Scientist: The target is a peptidylprolyl isomerase, an enzyme that speeds cis-trans switching of peptide bonds preceding proline.

Target sequence: MTVTVETLQAGDGQNFPKKGDTVSMHYVGTLLNGNKFDSSRDRGQPFQTKIGVGQVIKGWDEGVPQLSLGQKAKLTCTPDYAYGSRAMGNIIPANSTLIFEVELLKIN

Starting nanobody: EVQLVESGGGLVQPGGSLRLSCAASGFTSDFYSMSWVRQAPGKGLEWVATIIIYDGKIDYVDSVKGRFTISRDNAKKSLYLQMNSLRAEDTAVYYCAKIEPLLTEGFSRGQGTLVTVSS

Folding the sequences together gives this model.
């Protein structure tokens, strides 16, 4: 249906990513049952991507632009905003809702 | 960009063994997981084995448990699949893949290496 964005820590309230911007983010991704499927924090390195251009799942493309610089948030991505009916190996089952605890570290 | 190149496939009789290798130019321990996937003729992709890079946890599809062993060598930036007790149903193109849960595609893979198990 959509992505849900819950603020965990406020950002600057002024600098928001725009379509085509490169963002640097930390995140921890979990399934609804709490099982972790990915984490940039475990790797010790922020994740960089262009946003709003289809390089990442729809839940990020629509949710991350709602964050201001420095914000920590929880993104809840329904399957249609994630991988839908596709399973990603044995890590993300088909029709999974994905939860991301994210931090917007840098825009461009 | 990481390039993944699979090798080690070939023709083998039932009950035989093969060892597949995956060389990753630019491979690092930064990926979340590495996997072997396979595609039998006319079928979709099937997950075979996964290793979580950060903690080394391993999982296999039930049909290969006890027969296949995934491993990696960080120094050589390589991933391996030791396949023992091969069966005709293991015939497939085998791909080395990295899992990138965020990307629209969800994973990246190489060109594959063909394994044919036939008398």
């Amino acid at each position: 249906m959509t992505v849900t964005v819950e603020t965990l820590q406020a950002g600057d309230g002024q600098n928001f990513p725009k379509k085509g911007d490169t963002v640097s983010m930390h995140y921890v991704g979990t399934l609804l049952n709490g099982n972790k499927f990915d984490s940039s924090r475990d790797r010790g390195q922020p994740f960089q991507t262009k946003i709003g251009v289809g390089q990442v799942i729809k839940g990020w493309d629509e949710g991350v632009p709602q964050l201001s610089l420095g914000q920590k948030a929880k993104l809840t991505c329904t399957p249609d905003y994630a991988y839908g009916s596709r399973a990603m190996g044995n890590i993300i089952p088909a029709n999974s809702t994905l939860i991301f605890e994210v931090e917007l570290l840098k825009i461009n | 960009e990481v390039q993944l190149v699979e090798s080690g496939g070939g023709l083998v009789q039932p009950g035989g063994s093969l060892r597949l290798s995956c060389a990753a130019s630019g491979f690092t321990s930064d990926f979340y997981s590495m996997s072997w996937v396979r595609q039998a003729p006319g079928k979709g992709l099937e997950w075979v084995a996964t290793i979580i890079i950060y903690d080394g946890k391993i999982d296999y599809v039930d049909s290969v448990k006890g027969r296949f062993t995934i491993s990696r060598d960080n120094a050589k930036k390589s991933l391996y699949l030791q396949m023992n007790s091969l069966r005709a149903e293991d015939t497939a193109v085998y791909y080395c893949a990295k899992i990138e849960p965020l990307l629209t595609e969800g994973f990246s893979r190489g060109q594959g290496t063909l394994v044919t198990v036939s008398s």

Where is the site?

Colleague: It is a pocket lined by target Y27, F47, V56, I57, W60 and F100, bordered by K36 to R43 and Y83 to I92. Numbering is sequential along each chain, without an antibody scheme. All structures and outcomes here are computed, not measured.

Scientist: The first round is I52V/I99Y. What happens?

Colleague: I52 in CDR2 rests against target I91, which I99 in CDR3 only grazes. The pair is predicted to bind worse, so the start remains the parent sequence. No reliable pose emerges to explain why.

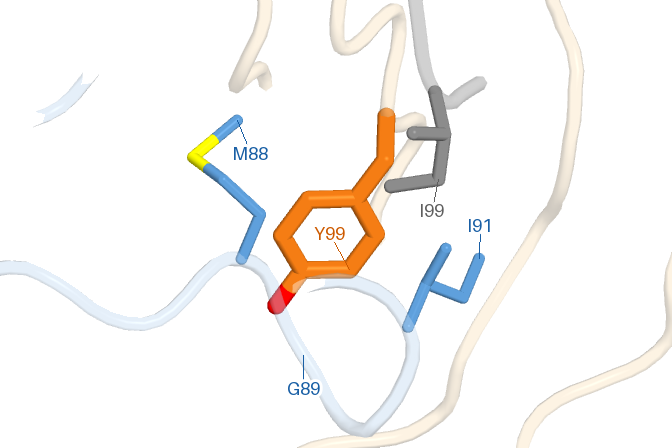
I99Y near target M88, G89 and I91, with the old side chain gray, the new orange and target residues blue. Here and below, any dashes link polar atoms that lie close in one sampled model; the text counts only contacts that most of the models share.

Scientist: What about Y54F/P101L?

Colleague: Y54 in CDR2 touches target D42, and P101 in CDR3 lies against target F37 and D38. This is a predicted loss and is dropped. The variant's placement is uncertain, and neither substitution can be singled out.

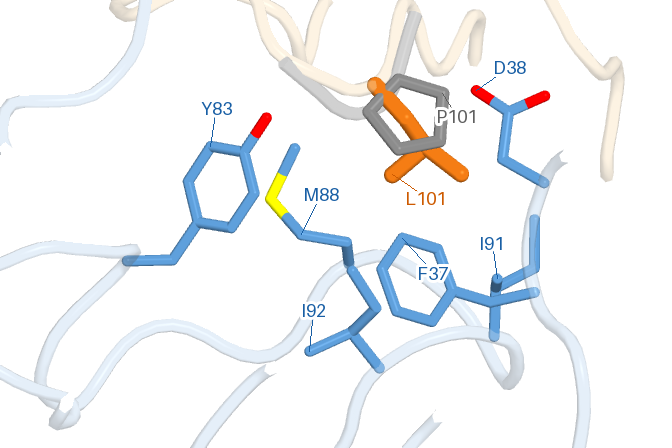
P101L near target F37, D38 and Y83.

Scientist: And T50I/P101N?

Colleague: This replaces the same proline along with CDR2's T50, which hydrogen-bonds to target N90. The calculation strongly disfavors it, so the parent sequence stays. Isoleucine cannot make that side-chain bond, but without a dependable pose the cause remains open.

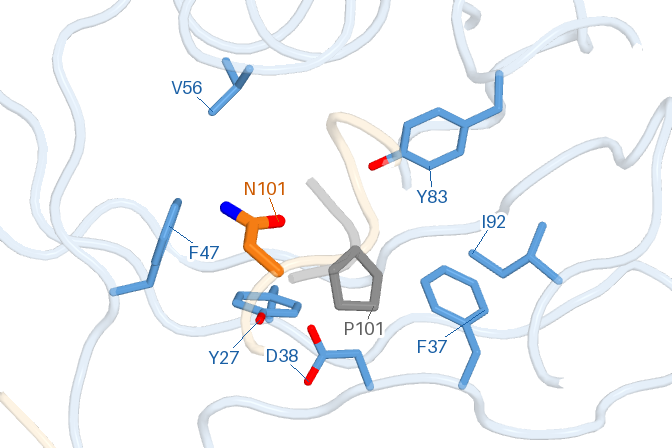
P101N overlaid on the parent's pose, near target Y27, F37 and D38.

Scientist: How does Y32A/I52N fare?

Colleague: Y32 in CDR1 brushes target R43, while I52 contacts target I91. The result is a predicted gain and becomes the parent sequence. A32 has no stable contact, and N52 still meets target I91. Binder Y54 now lies against target F37 and D38 and hydrogen-bonds to the S39 backbone. Better seating of CDR2 may be the reason, though either substitution could cause it.

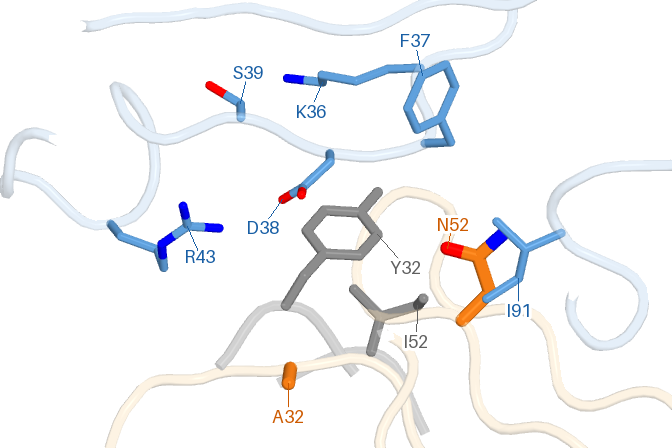
Y32A/I52N with target F37, D38, S39, R43 and I91.

Scientist: What does L103R/E105Q do in CDR3?

Colleague: L103 and E105 hydrogen-bond through their backbones to target Y83 and R86, respectively. Predicted binding is about the same, and the pair is not kept. Both bonds survive, plausibly because they need no particular side chain. R103 also touches target F47 and bonds to T49, without evident net benefit.

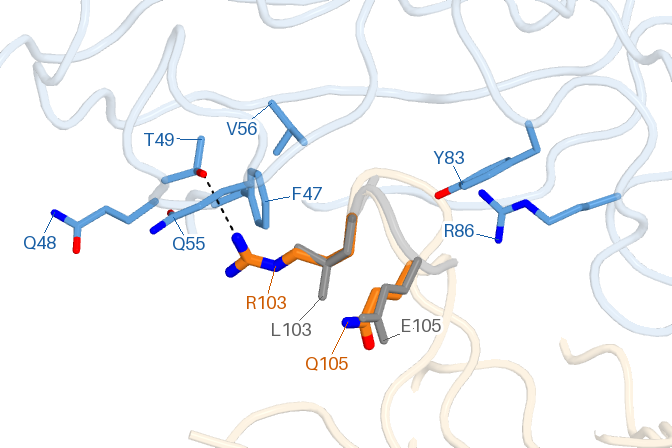
L103R/E105Q with target F47, T49, Y83 and R86.

Scientist: And L102P?

Colleague: L102 in CDR3 sits among target Y27, F47, W60 and F100, with a hydrogen bond between its backbone and that of target I57. Proline brings a large predicted gain and is carried forward. It retains those contacts and adds target V56, while binder Y54 gains a bond to target D42 and binder E100 reaches target F47. The compact ring probably suits a proline-recognizing pocket and may stiffen the loop.

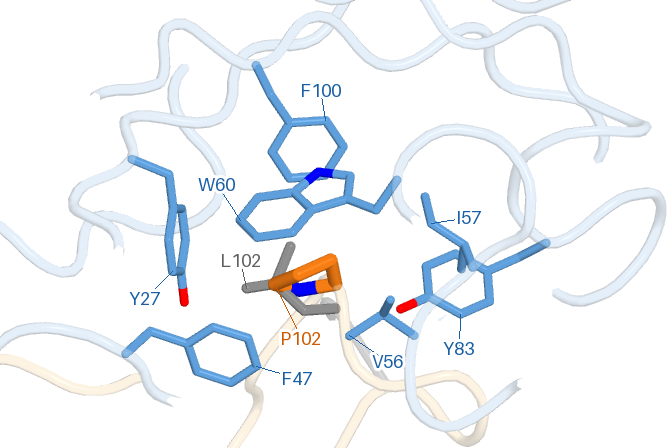
L102P among target Y27, F47, V56, W60 and F100.

Scientist: What about reversing two CDR3 charges with E100R/E105R?

Colleague: E100 leans on target F47, and E105's backbone bonds to target R86. The variant is a poorer predicted binder and is set aside. R100 only skims target Y83, and R105 hardly reaches target R86. Positive charge may be unwelcome near target R43 and R86, though the two effects are not separated.

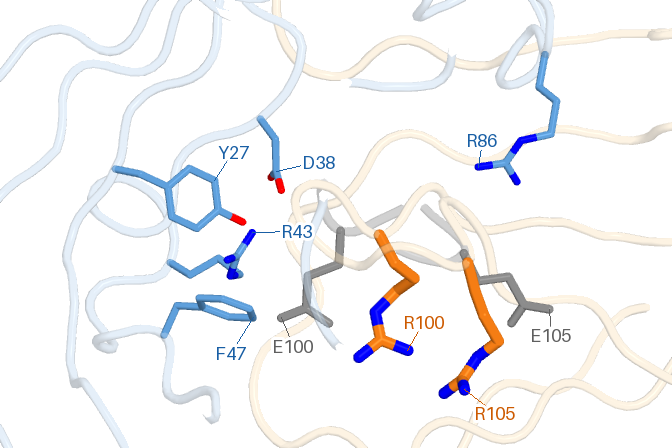
E100R/E105R with target R43, F47 and R86.

Scientist: What happens with P102A?

Colleague: P102 fills the aromatic pocket and touches target V56. Alanine is predicted to bind worse, so proline stays. A102 keeps target F47, W60 and the I57 backbone bond, but loses Y27, V56 and F100, suggesting that a methyl group fills too little space.

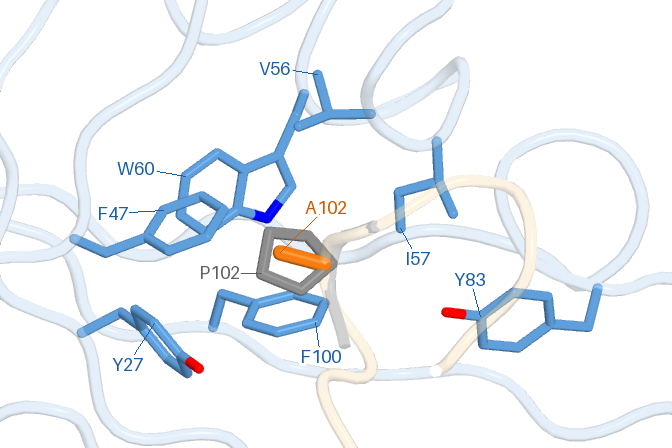
P102A among target Y27, F47, I57 and W60.

Scientist: And P102G/G106Y?

Colleague: Alongside the pocket proline, this replaces CDR3's G106, which scarcely meets target Y83 and M88. The predicted loss is large, and neither is kept. Y106 lies against target Y83, R86 and M88, but G102 retains only the backbone bond to target I57. An emptied pocket is a likely cause, although the tyrosine may contribute.

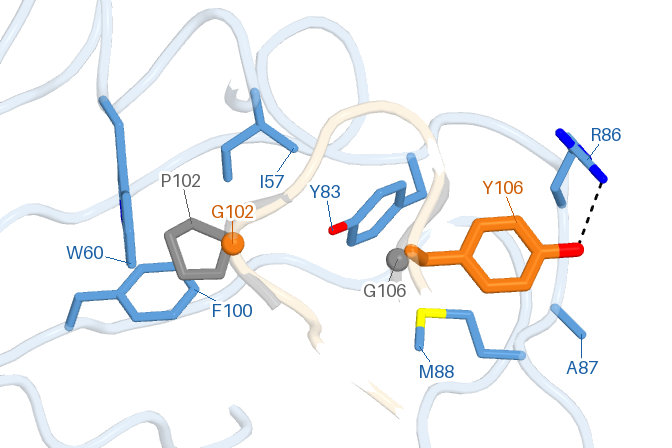
P102G/G106Y with target I57, W60, Y83, R86 and M88.

Scientist: What does P101F do?

Colleague: P101 contacts target F37, D38, Y83 and I92, and its backbone bonds to Y27. The prediction is essentially unchanged, as is the parent sequence. F101 adds target M88 and I91 and shifts its backbone bonding to D38 and Y83. Contacts lost by binder T50 and E105 may offset the extra packing.

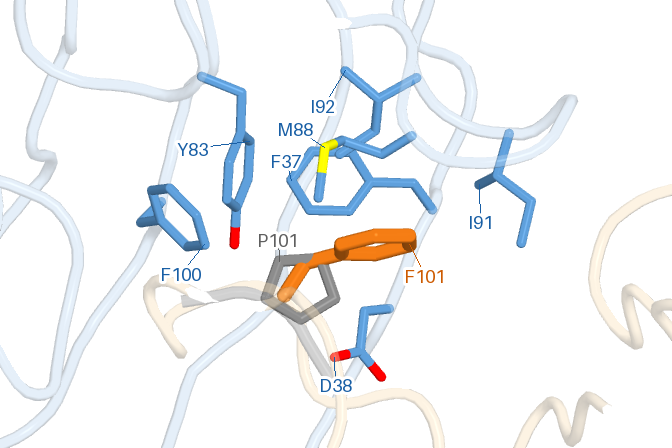
P101F among target F37, Y83, M88 and I91.

Scientist: How about A32Y/E105D?

Colleague: A32 now just grazes target R43, and E105 has its backbone bond to target R86. The calculation favors the pair, which joins the parent sequence. The restored Y32 rests on target R43 and hydrogen-bonds to it, while D105 only brushes target Y83 and R86. Binder K98 also no longer sits near the like-charged R43. Better surroundings for that arginine may explain the result, but neither substitution is tested alone.

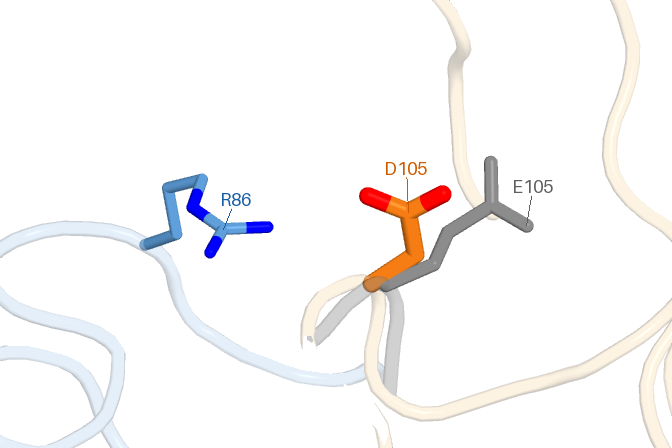
E105D beside target R86.

Scientist: What comes of Y54N?

Colleague: Y54 covers target K36, F37 and D38 and hydrogen-bonds to D42 and the S39 backbone. Asparagine is predicted to bind far worse and is dropped. It makes only glancing contact with target R43, and binder Y32 and N52 lose hydrogen bonds. It is probably too short to span this surface.

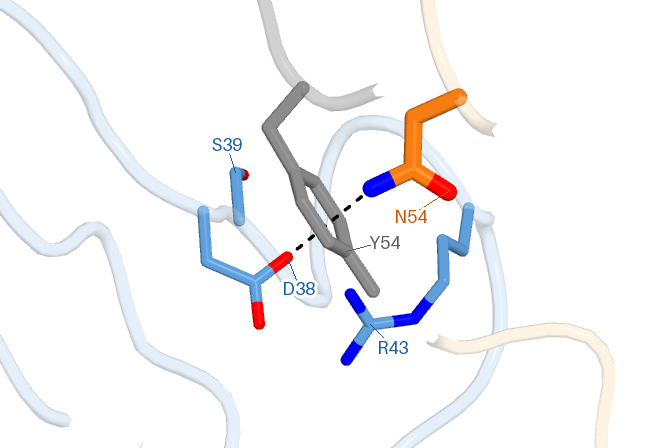
Y54N near target D38, S39 and R43, with the parent overlaid on the variant's pose.

Scientist: And Y54E/D59W?

Colleague: Y54 has those same contacts, and D59 in CDR2 touches target N90. This is a much poorer predicted binder, so the parent sequence stands. There is no trustworthy pose to interpret. Glutamate might be repelled by target D38 and D42, but the bulky tryptophan could also matter.

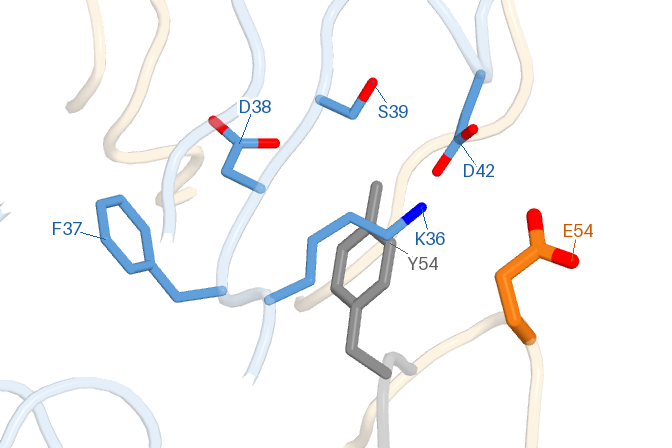
Y54E overlaid on the parent's pose, near target K36, D38 and D42.

Scientist: What about N52D/T104A?

Colleague: N52 touches target I91 and bonds to the N90 backbone. In CDR3, T104's hydroxyl bonds to the backbones of target G54, Q55 and V56. The pair gives a predicted loss and is not kept. D52 still meets target I91 but loses the N90 bond, as does binder K57. A104 keeps its own backbone bonds but lacks the hydroxyl. Either set of missing bonds could contribute.

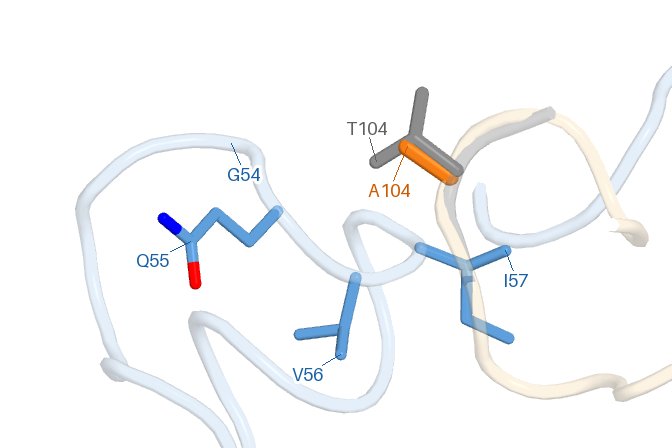
T104A beside target G54, Q55 and V56.

Scientist: How does F31Y/Y54W compare?

Colleague: F31 in CDR1 lies against target R43, and Y54 spans the target's K36 to D42 surface. Predicted binding is about level, leaving the parent sequence in place. Y31 keeps its contact and adds a backbone bond to target R43. W54 covers the same surface as tyrosine and bonds to target F37's backbone, suggesting that another large, hydrogen-bonding aromatic can serve.

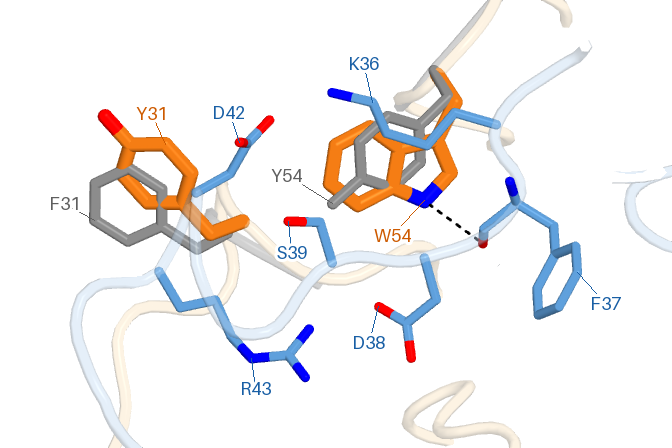
F31Y/Y54W with target K36, F37, D42 and R43.

Scientist: And F31D/T104A?

Colleague: F31 contacts target R43, and T104 bonds to the target's G54 to V56 backbone. The calculation shows no clear preference, so neither is adopted. D31 still meets target R43, while A104 touches target V56 and keeps the backbone bond to Q55. The hydroxyl seems dispensable unless D31 compensates, which casts more suspicion on N52D in the earlier round.

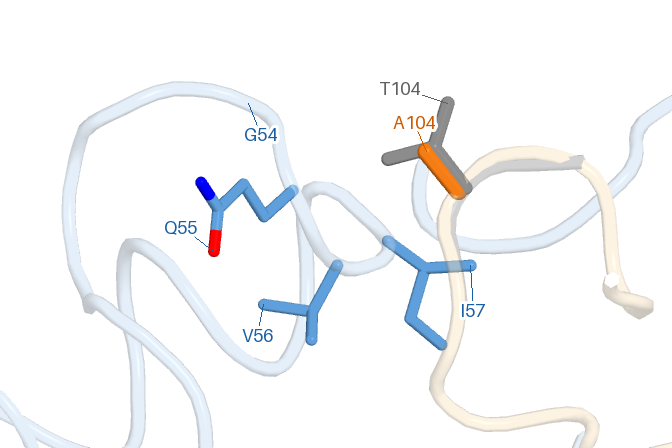
T104A with target Q55, V56 and I57.

Scientist: What does Y54S give?

Colleague: It replaces the ring lying across target K36, F37 and D38. The predicted loss is large, and tyrosine stays. S54 scarcely reaches target R43, and binder N52 loses its bond to target N90. As with asparagine, a small polar group apparently cannot replace the ring's reach and packing.

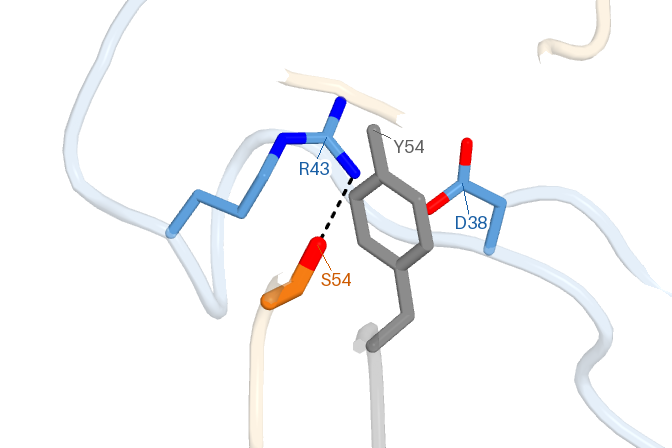
Y54S near target D38 and R43, with the parent overlaid on the variant's pose.

Scientist: And T104A/G106S?

Colleague: T104 bonds to the target's G54 to V56 backbone, while G106 lightly touches target Y83 and M88. The pair is disfavored by the calculation and dropped. A104 again meets target V56, S106 presses against target Y83 and M88, and binder T50 loses contact with target N90. Since T104A is tolerated with F31D, serine may crowd the loop or restrict its shape, though that is not isolated.

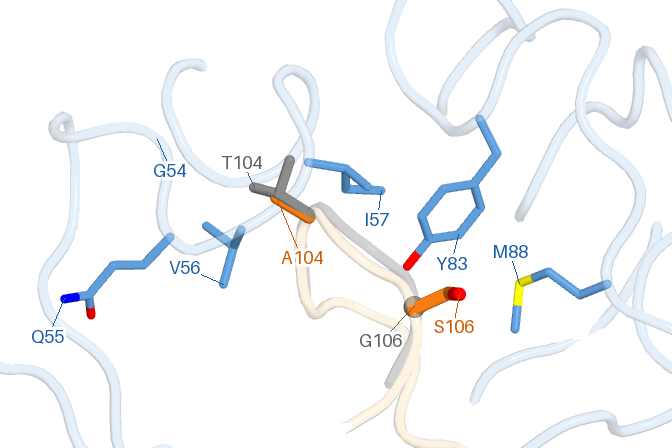
T104A/G106S with target Q55, V56, Y83 and M88.

Scientist: Which design ranks best overall?

Colleague: The parent sequence after A32Y/E105D, a far better predicted binder than the start. With position 32 back to tyrosine, its net substitutions are I52N/L102P/E105D.

Final sequence: EVQLVESGGGLVQPGGSLRLSCAASGFTSDFYSMSWVRQAPGKGLEWVATINIYDGKIDYVDSVKGRFTISRDNAKKSLYLQMNSLRAEDTAVYYCAKIEPPLTDGFSRGQGTLVTVSS

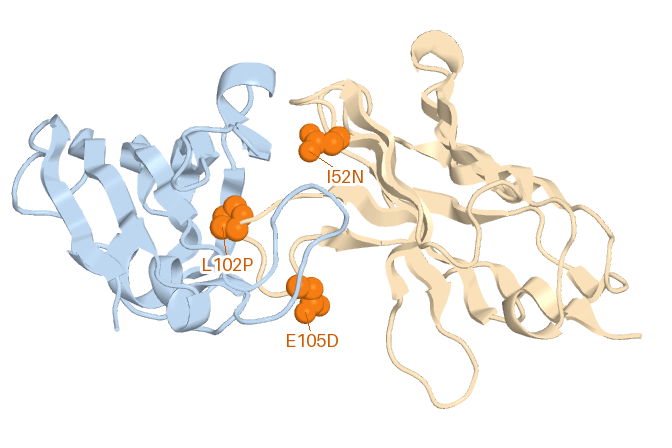
The final complex, with the target pale blue, the binder pale orange and side chains differing from the start as orange spheres.

Scientist: So what does this target want from a binder?

Colleague: The predictions most clearly favor proline at binder position 102, filling the aromatic pocket, and a large hydrogen-bonding aromatic at 54, covering the target's K36 to D42 surface. Backbone bonds from binder residues 101 to 104 hold CDR3 in place, and several side chains flanking 102 can vary.

With less certainty, because the evidence comes from pairs, they favor binder Y32 against target R43, binder N52 beside target N90 and I91, and glycine at 106. Binder E100 makes a modelled salt bridge to target R43, and framework W47 rests on target M88 and G89.

They argue against shrinking 102 to alanine or glycine, putting small polar or acidic residues at 54, and placing arginines at both 100 and 105. Extra contacts elsewhere do not reliably improve predicted binding, so the pocket proline and the aromatic at 54 take priority.